Swaps in a nanobody designed against an ASCH domain-containing protein

The target was an ASCH domain-containing protein from Cyclobacteriaceae.

Target sequence: MLLGFKKQFTGPILDGTKIFTIREKRKIEPKIGEKLHMYSGLRTKHTELISKEHTLTGIQTVNMLVSKSINRLKVVIYVDDSCLTETQLKMFIQSDGFENIEEFSDFWLEGIFYNKYGYRSIVKNNFVMYHWTGFRF

Starting nanobody, numbered sequentially along the chain: QVQLQESGGGLVQPGGSLRLSCAASGDISIFKRTGWYRQSPGKQRELVATIFESGGTLHVYSVKGRFTISRENAKNAWYLQMNSLKPEDTGVYYCHARKNRKDTSWGQGTQVTVSS

This is the structural model for those sequences.
Amino acid sequence: MLLGFKKQFTGPILDGTKIFTIREKRKIEPKIGEKLHMYSGLRTKHTELISKEHTLTGIQTVNMLVSKSINRLKVVIYVDDSCLTETQLKMFIQSDGFENIEEFSDFWLEGIFYNKYGYRSIVKNNFVMYHWTGFRF
Amino acid sequence: QVQLQESGGGLVQPGGSLRLSCAASGDISIFKRTGWYRQSPGKQRELVATIFESGGTLHVYSVKGRFTISRENAKNAWYLQMNSLKPEDTGVYYCHARKNRKDTSWGQGTQVTVSS
């Protein structure tokens, strides 16, 4: 299974702090035990190998809302149809290789401008977590 | 950079218990996450458990219910209580600490052997 990452995730992948990735569900899902080939800069002249040493250990469903206004940031994540608690959300964000909720939100809101109601927001349905550790929500 | 040193490893029979300790050379309240990894012969280092600055814990499925991570900021230490040990738990256990993306620390490792 070929996975591309932004360069910022190379360190967290290599030091074991990033333990899953969030992707749109594929039409044909990968099988448990499949090798994960992780690259930064995929489909560019600067493609660099991060790791080939991990295998797919599990898949969980993800639905999320990320919404930001001038005074408010809201992140709601469901994993396998269960809403993450505040503590679980912090663990999710840090284990996905982000420093904090603001960095996570800005990643997902990239290229999204404030609408006429004063919000930047996305809703992601039909997404999954691909795991390469034994951790599950 | 904070130095980390593991202790508490050893030889134990199946079903036995061990308590691993990670001692840090400085203030651990700066770390957003502190944890334990293990490496079995011929395999990669793998996550075992993590405790976050918030007090939230993460245990991988294979150790859930048997291992418990804990952290004492006042003692600059965190621990792994390992109960109901199995031969599959054999390996070198490393403590790990992360302040941010650029500031992480690893211990040197302590051997845990579960054998009759």

All structures and effects on binding came from a prediction model, so they are presumably fair guesses, but none was measured.

The first candidate, K102D in the nanobody's CDR3, strengthened the modelled interaction and became the working design. Neither lysine nor aspartate kept a steady contact with the target, although framework residue Y61 now rested against target G134. The charge reversal may have acted indirectly, but the contacts did not show how.

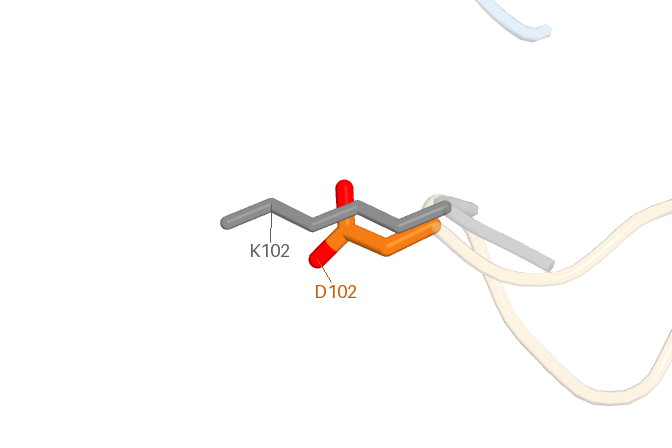
K102D, with no target residue near enough to draw; close-ups show the old side chain in gray, the new one in orange and any target residues in blue. Throughout, dashed lines are the polar contacts of just the one model drawn; the text goes by what most predictions agree on, which may be fewer bonds.

With T57V in CDR2, the predicted interaction grew stronger, and the swap was kept alongside K102D. Valine is about the size of threonine, with a methyl in place of the hydroxyl. Both only grazed target M91, so the contacts left the gain unexplained.

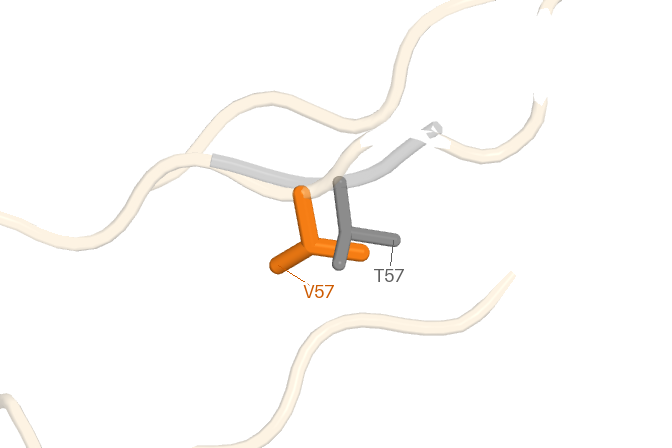
T57V, with no target residue within drawing range.

N100D in CDR3 weakened the modelled interaction and was dropped. Asparagine and aspartate each made only glancing contact with target E99. The swap put a negative charge near that glutamate, so repulsion was a plausible cause.

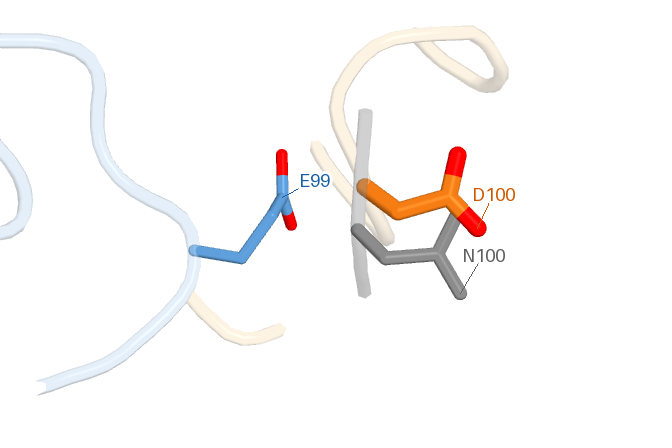
N100D beside target E99.

The next candidate, R33S in CDR1, left the predicted interaction far weaker. R33 had lain against target T17 and hydrogen-bonded to the backbones of T17, in a loop, and Q94, in a helix. With serine, the nanobody could not be placed reliably on the target. The side chain was probably too short to link the two sites.

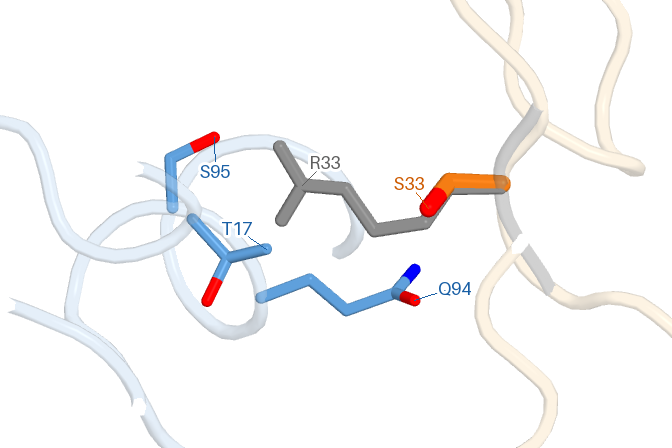
R33S laid onto the earlier design's pose, with target T17, Q94 and S95.

R101K in CDR3 made the modelled interaction much weaker. The arginine had formed salt bridges with target E99 and E103, leaned on E99 and hydrogen-bonded to the backbone of target G97, while its own backbone bonded to E99. Lysine kept the charge but gave no dependable binding pose, suggesting that its single amino group could not replace arginine's broad, forked guanidinium group.

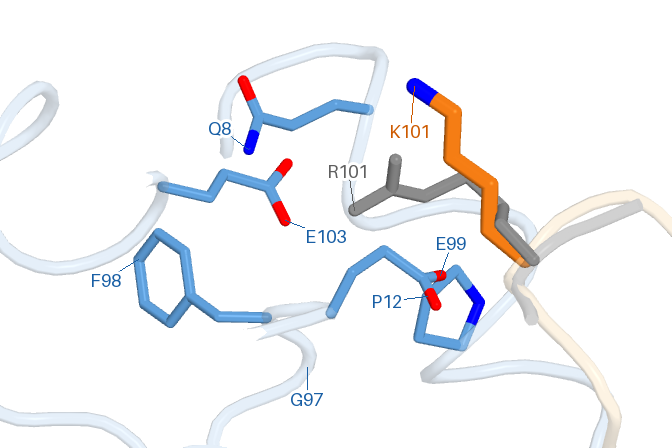
R101K among target Q8, G97, E99 and E103.

At the same position, R101L also weakened the predicted interaction greatly, and arginine stayed. Leucine can form neither the salt bridges to target E99 and E103 nor the side-chain bond to G97, and the arrangement of the complex became uncertain. A hydrophobic side chain seemed poorly suited to this acidic patch.

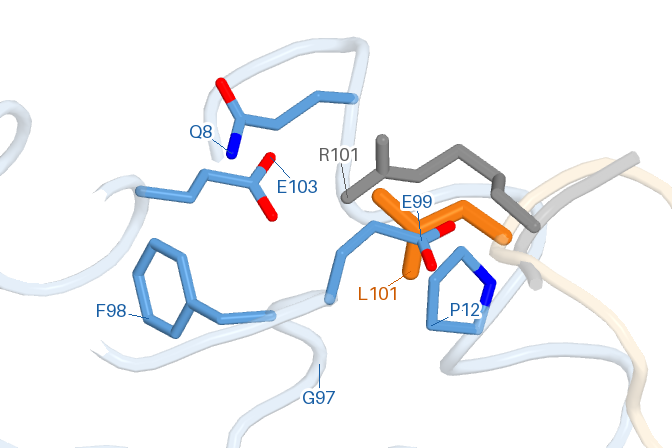
R101L among target Q8, G97, E99 and E103.

After G56S in CDR2, the modelled interaction was far weaker. Glycine had only brushed the target's helical residues T87 and M91, yet adding even a small side chain left no trustworthy pose. The loop may have needed the clearance, or a backbone shape that glycine adopts more easily than other residues.

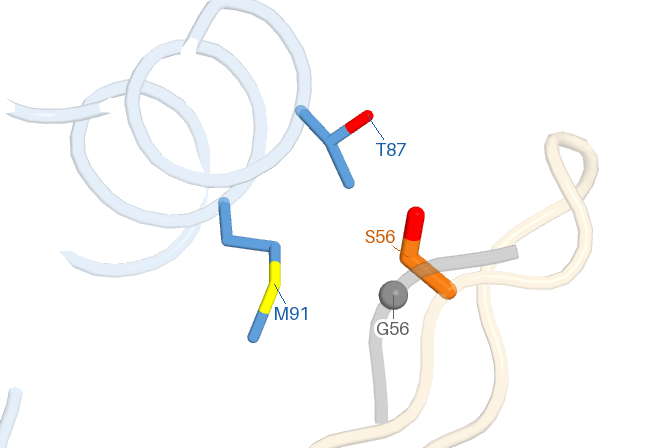
G56S near target T87 and M91.

R98K in CDR3 made the modelled interaction far stronger and joined K102D/T57V in the working design. Arginine had formed salt bridges with target D15 and E99 and rested on T17. Lysine gave up the bridge to E99, kept the other contacts and added a hydrogen bond to T17. Nanobody R101 also picked up a bond to the backbone of target Q8. The smaller charged tip may have fitted better between D15 and T17 while leaving E99 to R101.

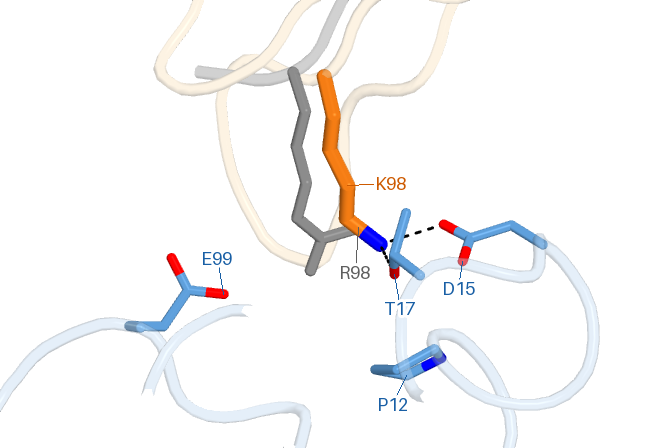
R98K with target P12, D15, T17 and E99.

T104H in CDR3 left the predicted interaction essentially unchanged and was not carried forward. Threonine had hydrogen-bonded to target D15, whereas histidine hardly reached it. That bond appeared dispensable, perhaps because nanobody K98 already engaged the same aspartate.

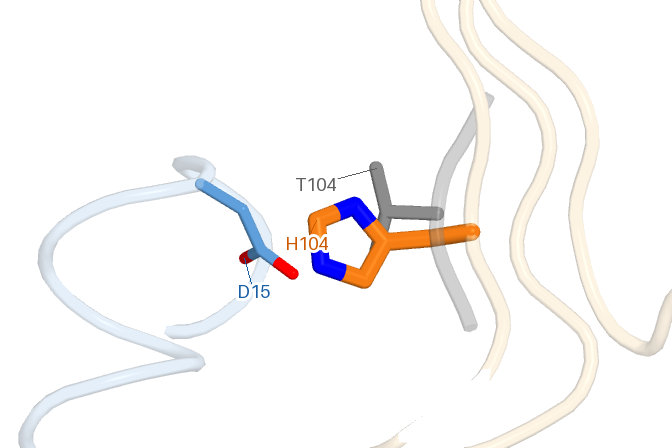
T104H beside target D15.

With R33K in CDR1, the modelled interaction weakened sharply. In place of arginine's bonds to the backbones of target T17 and Q94, there was no reliable placement of the nanobody. Taken with the serine result, this suggested that length and charge were not enough, and that the site called for a guanidinium group able to donate hydrogen bonds in several directions.

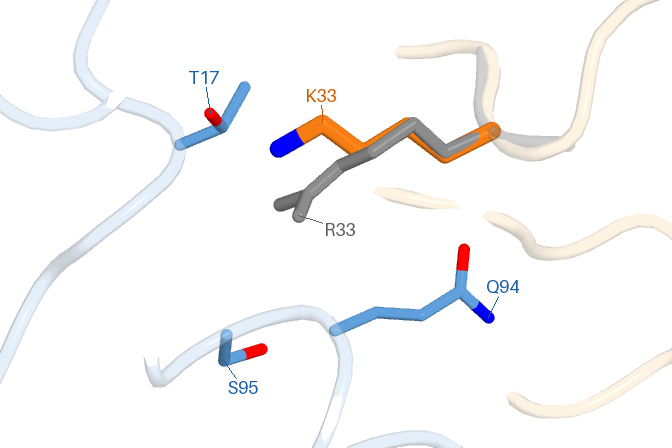
R33K laid onto the earlier design's pose, with target T17, Q94 and S95.

The CDR2 swap S54G made no appreciable difference to the predicted interaction, so serine was retained. It had only skimmed target T87 and K90, and glycine made no lasting contact. The hydroxyl apparently contributed little at this edge of the interface.

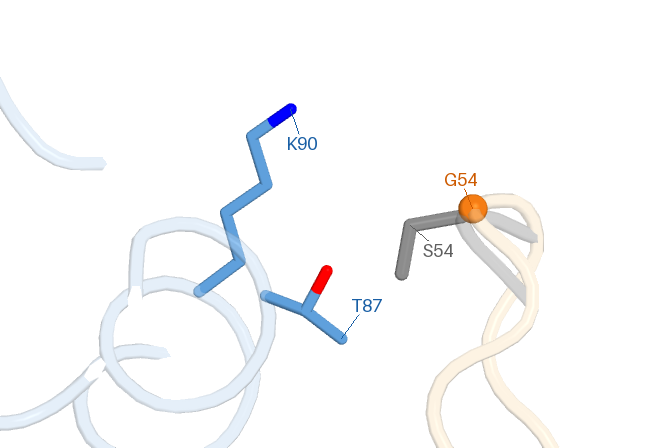
S54G near target T87 and K90.

R101G in CDR3 gave a weaker modelled interaction and was set aside. Glycine preserved the backbone hydrogen bond to target E99 but lost the packing against it, the salt bridges to E99 and E103, and the bonds to the Q8 and G97 backbones. Nanobody R33 gained packing against target Q94. The setback was milder than with lysine or leucine, possibly because an absent side chain was less disruptive than an ill-fitting one. However, only the glycine candidate carried R98K, which might have cushioned the loss.

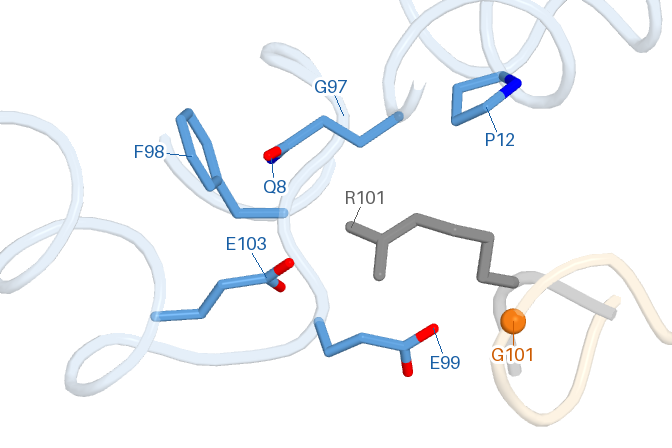
R101G among target Q8, G97, E99 and E103.

Under K32S in CDR1, the predicted interaction held about level, and the working design kept its lysine. The hydrogen bond from K32 to the backbone of target E99 disappeared, and serine made only faint contact with target Q94. Neighbouring R33 settled against Q94, so either that packing compensated or the lost bond had mattered little.

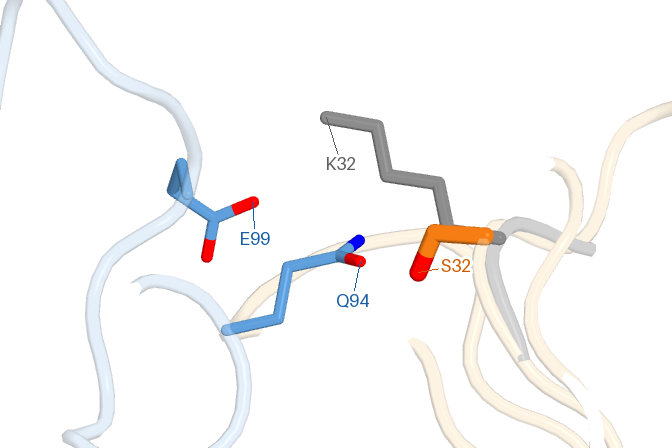
K32S with target Q94 and E99.

G56R in CDR2 produced a much weaker modelled interaction. Where glycine had lightly met target T87 and M91, arginine left the pose in doubt. Its bulk could have crowded the target helix, though the similar result with serine pointed to the loss of glycine itself.

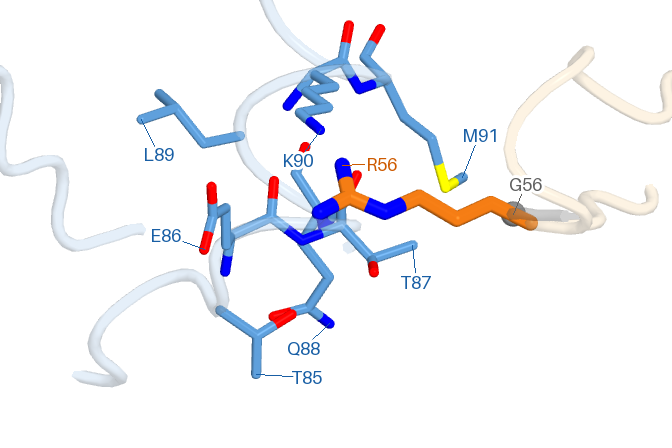
G56R laid onto the earlier design's pose, with target residues T85 through M91.

G56V likewise left the predicted interaction far weaker and was discarded. Valine did pack against target T87, which glycine had scarcely reached, and nanobody R101 gained packing on target Q8. However, nanobody Y61 lost its packing on target G134, and K98 lost its hydrogen bond to target T17. Making room for a side chain may have shifted the nanobody enough to loosen distant contacts.

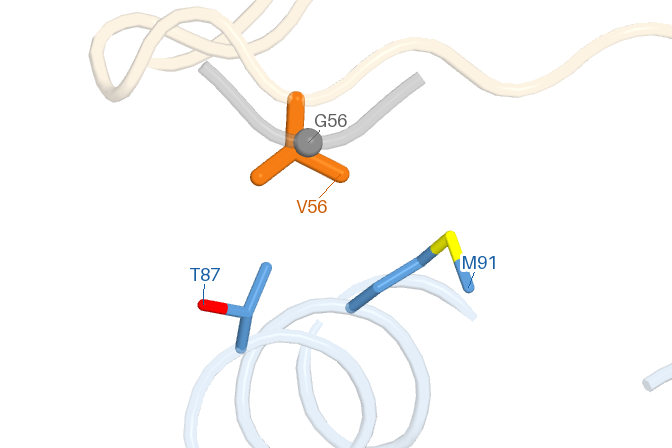
G56V near target T87 and M91.

The best design overall was T57V/R98K/K102D. Its modelled interaction was far stronger than that of the starting nanobody, and its interface was predicted with confidence.

Final sequence: QVQLQESGGGLVQPGGSLRLSCAASGDISIFKRTGWYRQSPGKQRELVATIFESGGVLHVYSVKGRFTISRENAKNAWYLQMNSLKPEDTGVYYCHAKKNRDDTSWGQGTQVTVSS

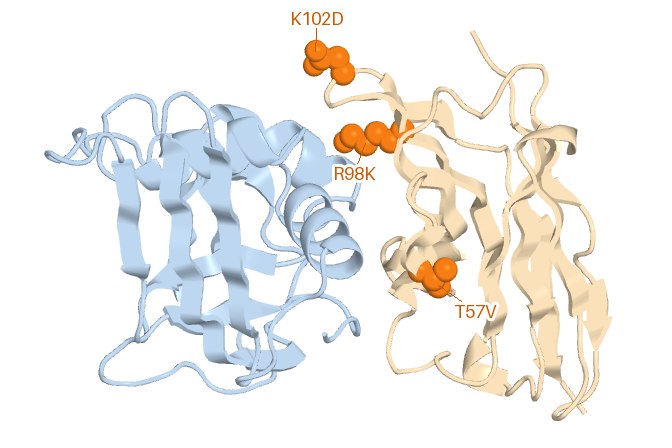
The final complex, with the target in pale blue, the nanobody in pale orange and the side chains of T57V/R98K/K102D as orange spheres.

For this target, the predictions favored an interface carried by basic residues of particular shapes. They called for arginine at nanobody position 33 to link the target's T17 and Q94 backbones, arginine at 101 to engage E99, E103 and nearby backbone, and lysine at 98 to meet D15 and T17. They also preferred glycine at 56 and, for less clear reasons, valine at 57 and aspartate at 102. Nanobody positions 32, 54 and 104 each tolerated the swap tried. The remaining contacts came from nanobody residues that were never varied: Y37 on target G16, Q44 on E53 and H54, L47 on I19, F52 on M91 and Q94, and L58, V60 and Y61 around G134 and F135. The predictions argued against replacing R33 or R101, even with lysine, adding a side chain at 56, or placing an aspartate at 100 beside target E99.